The target is a DUF4242 domain-containing protein from Pseudomonadota.

Target sequence: MKTAFHPLRTLAVAALCALTLSGTALARDIGDTTSTNHRYVIQRSFPKGALDGLDAATKAKVNQTNARFGVKWLMSFANGDKTKTFCVYEGPTEAAIREAAKANHLPVDSITEVPVTLDAH

Starting minibinder sequence: SEERREEVIEQAAELIELLKAEAAGALFGRFYFEALEREFEEAKARGMSREELREILDYLASYVQERSPDEREMLEEIMRAFDQ

This is the structural model for those sequences.
Amino acid sequence: MKTAFHPLRTLAVAALCALTLSGTALARDIGDTTSTNHRYVIQRSFPKGALDGLDAATKAKVNQTNARFGVKWLMSFANGDKTKTFCVYEGPTEAAIREAAKANHLPVDSITEVPVTLDAH
Amino acid sequence: SEERREEVIEQAAELIELLKAEAAGALFGRFYFEALEREFEEAKARGMSREELREILDYLASYVQERSPDEREMLEEIMRAFDQ
């Protein structure tokens, strides 16, 4: 019988392999599926002084709101008087990026998907 | 004309008040409109040049992109009046 071949070793190996492989495969497949995010640059315009109150508590609130849409704020670059920003985000779709901006009450001039990374190395 | 400019200024003030009320529960919305209102009031105190008014309207245009269709239409009407 299949279960009686090497009863404890075969059952333990089969069960362990099935649990281990299933658990590992599920975690890896889930991780691979959930790691399929797209990268965006959002251009925004702000009146002078609008970003002066951007502190840790405000950033935490933005991150909490973004998480509801599967959106992650990675970093932003700004001009000298902080009236123009170029914000780097990850998200599942452009629509999710726009919904996060709507919920945060953030302005949006444009959204550009930027899937290719180029660096000095 | 001066009369048309005043109409656009009042319409912009009306839209700012509407959008500020909607943003009152959001920290970033509050920061945005505190700054925008300061620029708007300072520009009015200086006499609100056409270039200063355009700058206010451009900020509103950036902000209303993610707002309701009605709010976007309100701004479009103001911009049409501004261009005349």
């Amino acid at each position: 019988m299949k279960t009686a071949f090497h009863p404890l070793r075969t059952l333990a190996v089969a069960a362990l392999c099935a649990l281990t492989l299933s658990g590992t495969a599920l975690a890896r497949d889930i991780g691979d599926t959930t790691s399929t995010n797209h990268r965006y640059v959002i251009q925004r315009s702000f009146p002078k002084g609008a970003l002066d109150g951007l502190d840790a508590a405000t950033k935490a609130k933005v991150n909490q709101t973004n998480a509801r849409f599967g959106v992650k704020w990675l970093m932003s670059f700004a001009n000298g008087d902080k009236t123009k920003t170029f914000c780097v985000y990850e998200g599942p779709t452009e629509a999710a990026i726009r919904e996060a901006a709507k919920a945060n009450h953030l302005p949006v001039d444009s959204i550009t998907e930027v899937p290719v990374t180029l660096d000095a190395h | 004309s001066e009369e048309r400019r005043e109409e656009v200024i009042e319409q912009a003030a009306e839209l700012i008040e509407l959008l500020k009320a909607e943003a009152a529960g959001a920290l970033f919305g509050r920061f945005y409109f505190e700054a925008l209102e300061r620029e708007f009031e300072e520009a009015k105190a200086r006499g609100m040049s056409r270039e200063e008014l355009r700058e206010i309207l451009d900020y509103l245009a950036s902000y209303v992109q993610e707002r309701s269709p009605d709010e976007r239409e309100m701004l479009e009407e103001i911009m049409r009046a501004f261009d005349q």

Nothing here was measured; every structure and every outcome is a computed prediction.

## Mutant 1

The way I see it, Y to K at position 59 was a predicted loss for binding. In the binder's third helix, Y59 had rested against target S45, F46 and P47 and hydrogen-bonded to the F46 backbone. Lysine still reached F46 and P47 but gave up S45 and the hydrogen bond, while binder E39 lost its bond to the target K48 backbone. A flexible, charged chain probably covered this largely nonpolar patch less well than a ring.

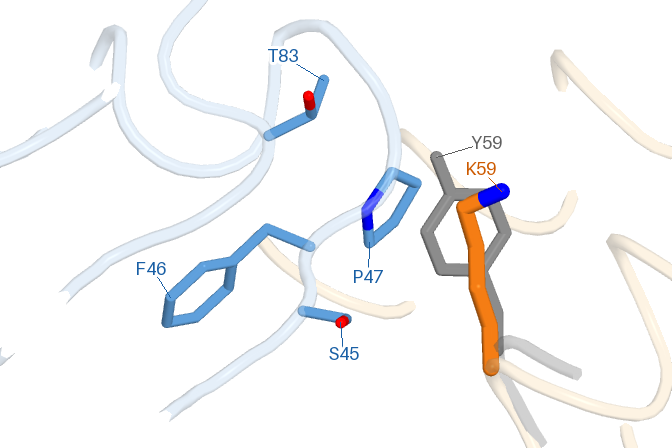
Y to K at position 59, with the old side chain gray, the new one orange, and target S45, F46, P47 and T83 blue. Dashes in these pictures mark polar contacts in a single prediction; some don't hold up in repeat predictions, and the text doesn't count them.

## Mutant 2

Once A to F at position 35 was in the sequence, predicted affinity was far lower. A35, in the binder's second helix, had sat against target P47 and A50. Phenylalanine kept both and added G49, so more contact did not help. I suspect the ring was too bulky this close to the target's loop.

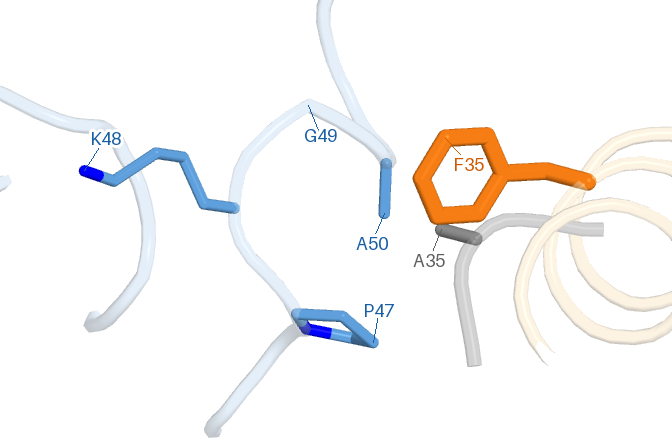
A to F at position 35, beside target P47, K48, G49 and A50.

## Mutant 3

Summary for A to S at position 26: a predicted improvement, carried forward as the running best. This binder loop residue kept its contact with target H105 and gained a hydrogen bond to the backbone of target N104. Serine adds a hydroxyl with little bulk, which plausibly explains the gain. Binder E39 lost its bond to the target K48 backbone, apparently an affordable loss.

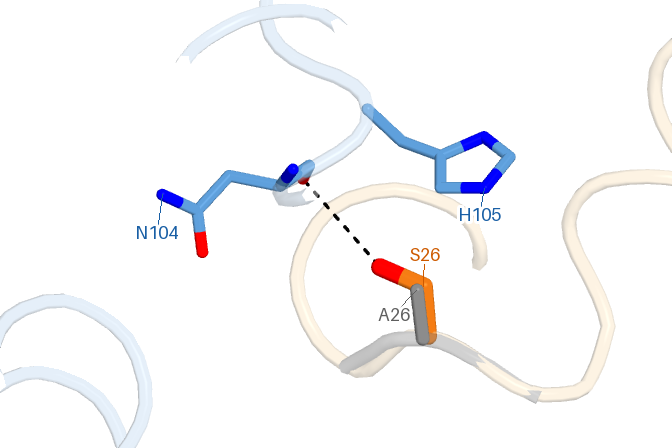
A to S at position 26, with target N104 and H105.

## Mutant 4

The F to N mutation at position 31 spared predicted affinity for the target without improving it, so F31 stayed. From the binder's second helix, the ring had leaned on target G53 and T58. Asparagine instead hydrogen-bonded to the G53 backbone, which looked like a roughly even trade.

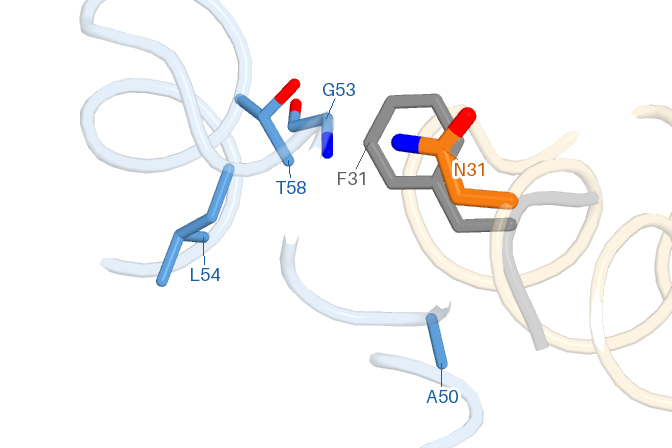
F to N at position 31, near target G53, L54 and T58.

## Mutant 5

Modelling of Y to S at position 32 placed it far below the running best. Y32, in the binder's second helix, had nestled against target F46, P47 and P107, whereas serine only grazed F46, P47 and A50. Binder Y59 picked up P107 but lost its bond to the F46 backbone, and binder A35 came off P47. Aromatic rings fit well against prolines, and serine was probably too short to bridge these two target loops.

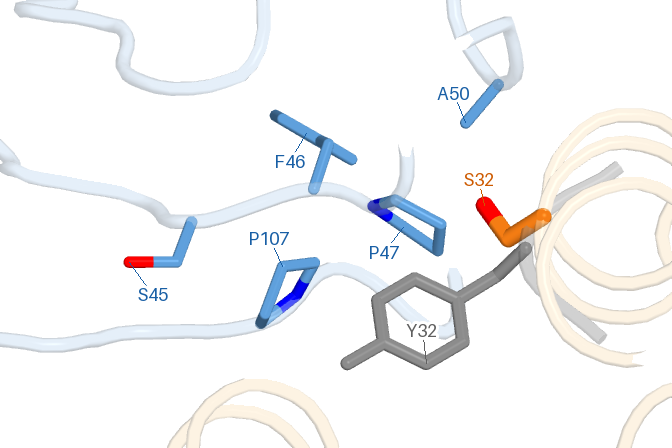
Y to S at position 32, with target F46, P47, A50 and P107.

## Mutant 6

I'd call R to L at position 38 neutral for predicted binding, and it was not kept. R38, in the binder's second helix, had only brushed target K48, and leucine found no lasting partner. There seemed to be little to lose here.

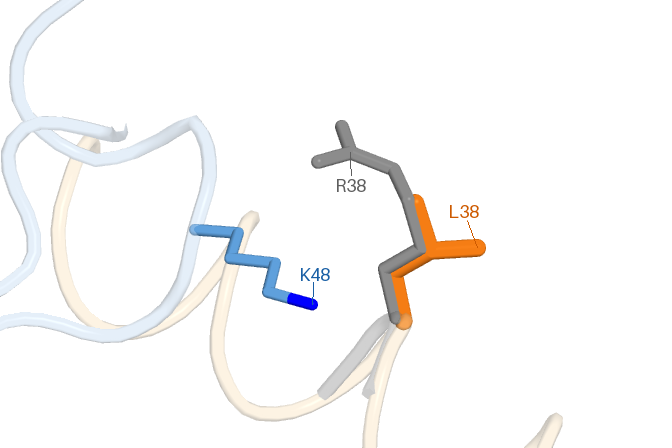
R to L at position 38, near target K48.

## Mutant 7

As I see it, A to D at position 35 was a large predicted loss for binding. Alanine had fitted against target P47 and A50, but the mutant could not be placed reliably on the target, leaving no new contacts to interpret. My guess is that a carboxylate was costly to strip of water in such a snug, nonpolar spot.

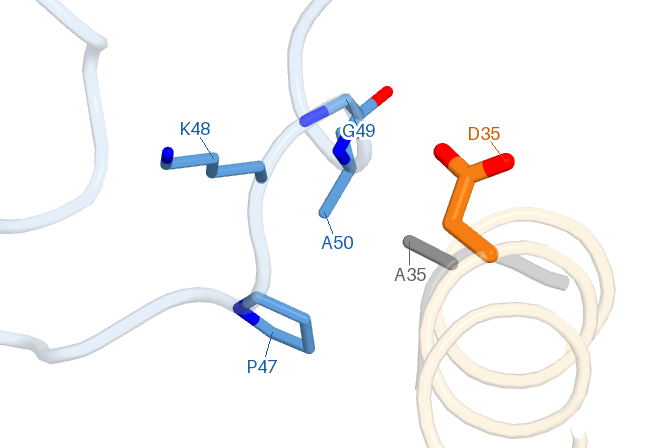
A to D at position 35, overlaid on the earlier design's pose, with target P47, K48, G49 and A50.

## Mutant 8

With R to Y at position 67 in the sequence, expected affinity was much lower. Binder loop residue R67 had lain against target K102 and H105, hydrogen-bonding to the K102 backbone and to H105. Tyrosine touched both, plus target A101 and L106, but bonded to the L106 backbone instead. Binder S62 lost its backbone bond to target V108, and binder A23 and F31 left target H105 and T58, respectively. Fitting the ring may have unsettled the wider interface.

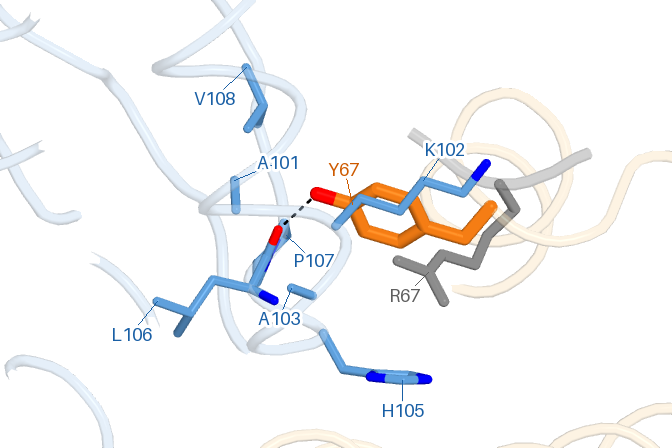
R to Y at position 67, among target A101, K102, H105 and L106.

## Mutant 9

Summary for Q to M at position 65: a neutral change in the prediction, not carried forward. Q65, in the binder's third helix, had skimmed target R98 and V108. Methionine did likewise and also grazed target D109, apparently without burying enough surface to matter.

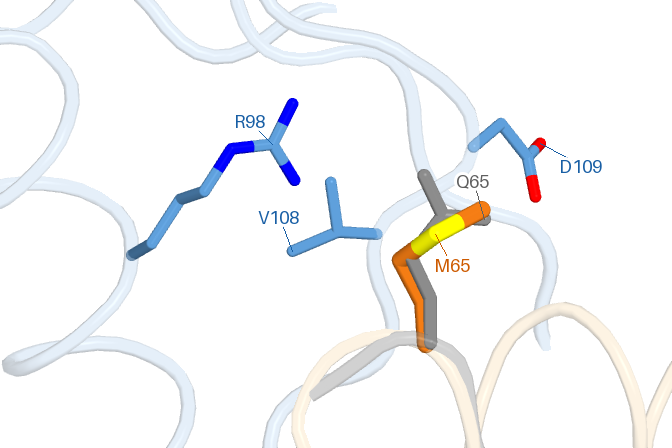
Q to M at position 65, with target R98, V108 and D109.

## Mutant 10

The Q to D mutation at position 65 compromised predicted affinity. Of glutamine's faint contacts with target R98 and V108, aspartate retained only V108, and binder R67 stopped resting against target H105. Since uncharged methionine was tolerated, the shorter reach or the negative charge near target D109 may have been responsible.

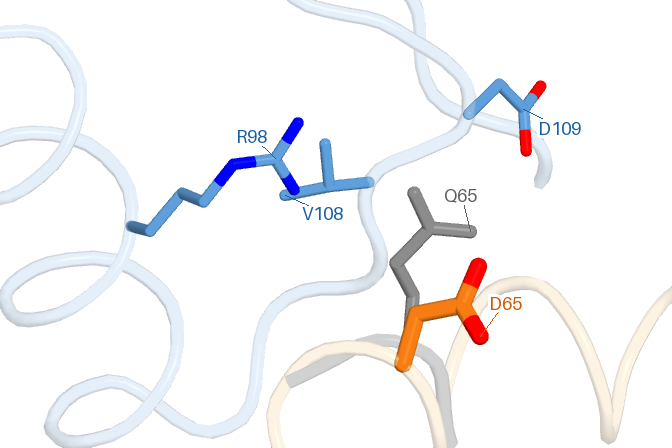
Q to D at position 65, with target R98, V108 and D109.

## Mutant 11

The prediction for A to Q at position 35 placed it below the running best. Glutamine added target G49 to alanine's contacts with P47 and A50, but binder F31 lost target T58 and binder L36 lost P47. Crowding again seems likely. Being flexible and uncharged may explain why glutamine cost less than phenylalanine or aspartate.

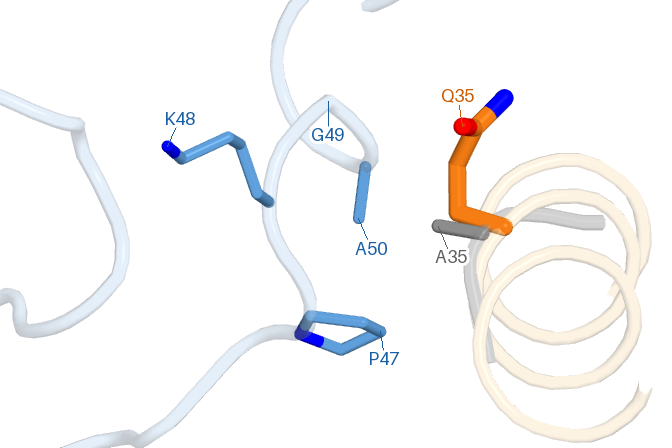
A to Q at position 35, beside target P47, G49 and A50.

## Mutant 12

I'd call A to V at position 23 a heavy loser for predicted binding. A23, in the binder's first helix, had sat against target H105, which the larger valine hardly touched. Binder S62 lost its backbone bond to target V108, and binder F31 and E66 came away from target T58 and K102, respectively. I infer that the branched side chain disturbed how the whole binder was seated.

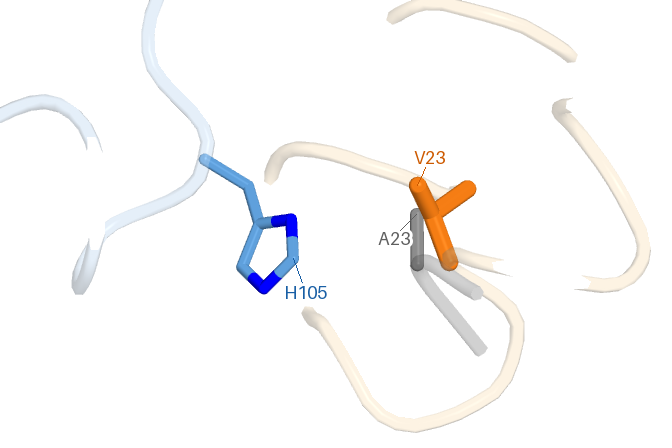
A to V at position 23, next to target H105.

## Mutant 13

To my eye, Y to D at position 32 was a major predicted loss for binding. Tyrosine had covered target F46, P47 and P107, and with aspartate no trustworthy binding arrangement emerged. Together with the serine result, this suggests that the patch needed a large ring that short polar side chains could not replace.

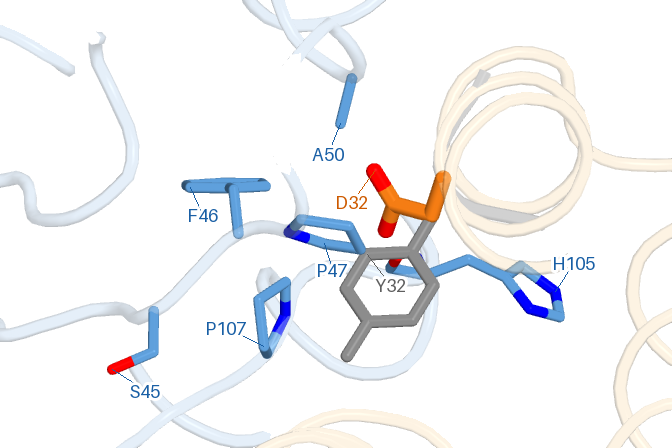
Y to D at position 32, overlaid on the earlier design's pose, with target F46, P47 and P107.

## Mutant 14

Once L to A at position 36 was in the sequence, computed affinity was essentially unchanged, and leucine stayed. Both residues touched target P47 from the binder's second helix. Elsewhere, binder E39 and S62 gained bonds to the backbones of target K48 and S45, respectively, and binder A35 reached target G49. Binder Y59 lost its bond to target F46, and binder A23 left target H105. These shifts may have cancelled out.

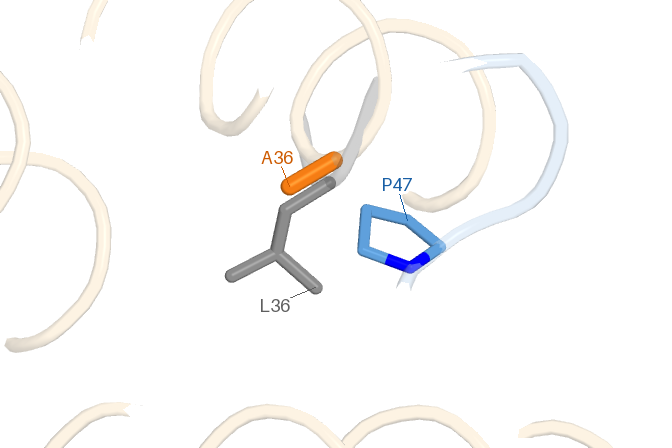
L to A at position 36, beside target P47.

## Mutant 15

Summary for L to F at position 36: a predicted setback. Phenylalanine touched target P47 as leucine had, but neighbouring binder A35 traded P47 for target G49. Given that alanine was tolerated at position 36, extra bulk was the likelier problem.

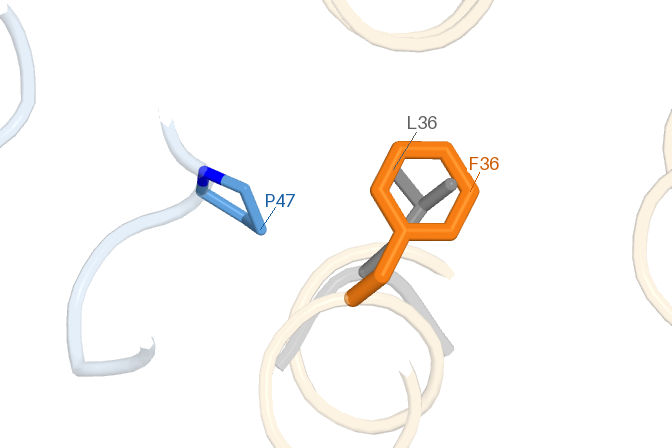
L to F at position 36, beside target P47.

## Mutant 16

The F to Y mutation at position 31 left modelled affinity about the same and was not adopted. Tyrosine lay against target G53 and T58 just as phenylalanine had. Its hydroxyl made no hydrogen bond to the target, so it presumably had nothing to add.

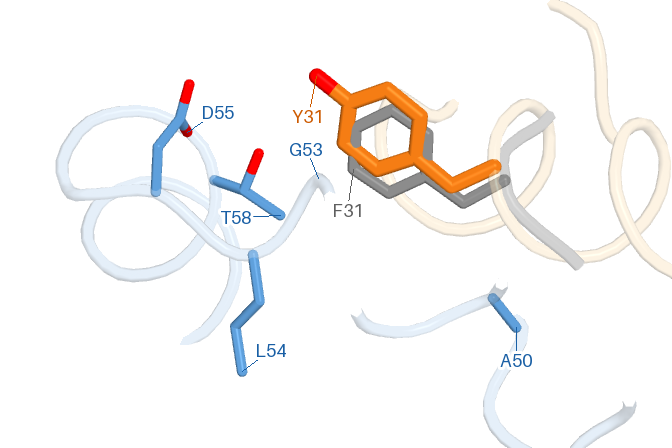
F to Y at position 31, near target G53, L54, D55 and T58.

## Mutant 17

Modelling of F to M at position 28 placed it above the running best, and it was carried forward alongside S26. Early in the binder's second helix, F28 had contacted a largely hydrophobic cluster of target L51, L54, T58, V62 and L106. Methionine kept only T58, V62 and L106, so the contacts alone do not explain the gain. Perhaps a flexible nonpolar chain settled in with less strain than a rigid ring.

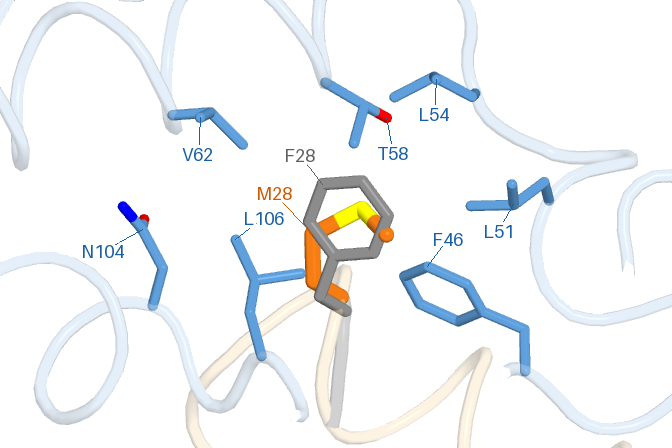
F to M at position 28, among target L51, L54, T58, V62 and L106.

## Mutant 18

I'd call E to D at position 39 neutral for predicted binding, so glutamate remained. In the binder's second helix, either acid made only glancing contact with target P47 and K48. Shortening such a loosely engaged side chain, while keeping its charge, apparently mattered little.

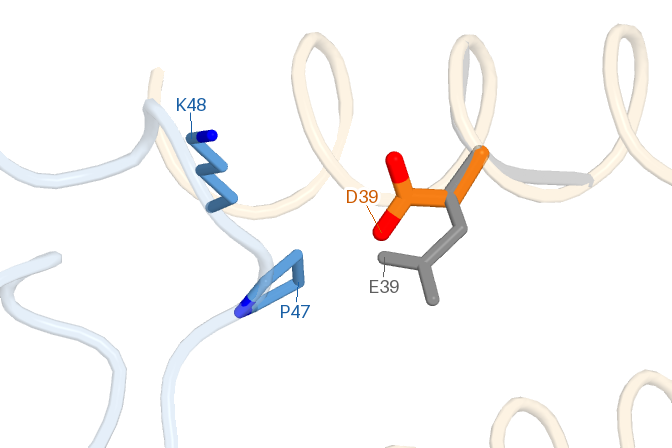
E to D at position 39, with the old binder overlaid on the new pose, near target P47 and K48.

## Mutant 19

The way I see it, L to F at position 36, now in the binder carrying M28, was a predicted loss for binding. The contact with target P47 persisted, and binder A35 gained target G49, this time without losing P47. The contacts offer no clear cause, though the repeated result again points to bulk.

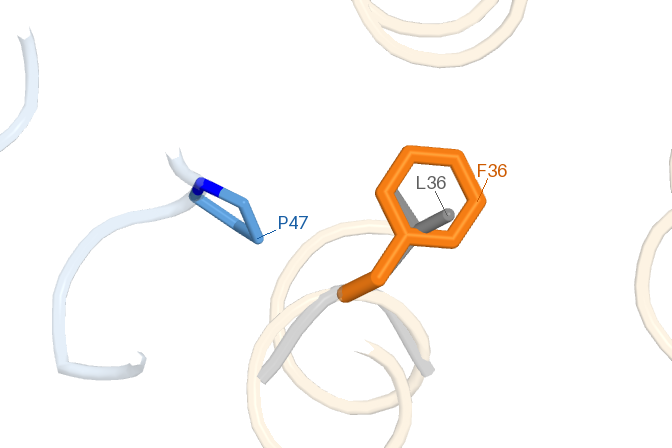
L to F at position 36 in the M28 binder, beside target P47.

## The overall best and what the predictions favor

The best design combined A to S at position 26 with F to M at position 28. It was predicted to bind far better than the starting design, with a confidently modelled interface.

Final sequence: SEERREEVIEQAAELIELLKAEAAGSLMGRFYFEALEREFEEAKARGMSREELREILDYLASYVQERSPDEREMLEEIMRAFDQ

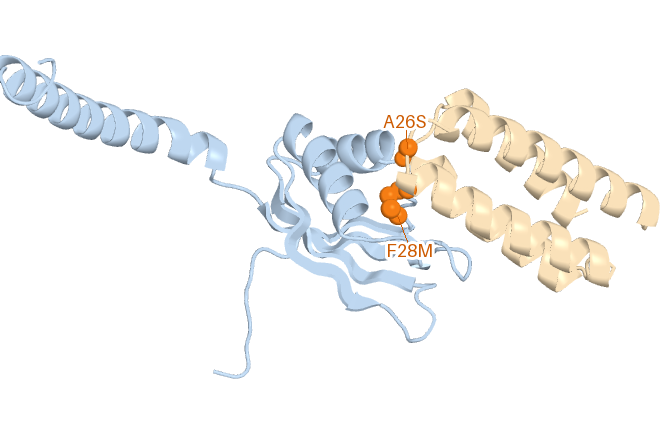
The final complex, with the target pale blue, the binder pale orange, and the changed side chains, S26 and M28, as orange spheres.

Against target F46 and P47, the predictions favor tyrosines at binder positions 32 and 59. Around target K102 to H105, they favor a small alanine at 23, a serine at 26 that can bond to the backbone, and arginine at 67. Facing target V62 and L106, they prefer flexible, nonpolar methionine to phenylalanine at 28. Binder L27, S62, Y63 and E66 also formed part of the interface, including a salt bridge from E66 to target R98, but were never varied.

Binder positions 31, 38 and 39 tolerated the mutations tried, as did 36 with alanine and 65 with methionine. The predictions argue against short polar residues at 32, lysine at 59, aspartate at 65 and tyrosine at 67. They also warn against enlarging residues that already sit close to the target: keep alanine at 23 and 35, and avoid phenylalanine at 36.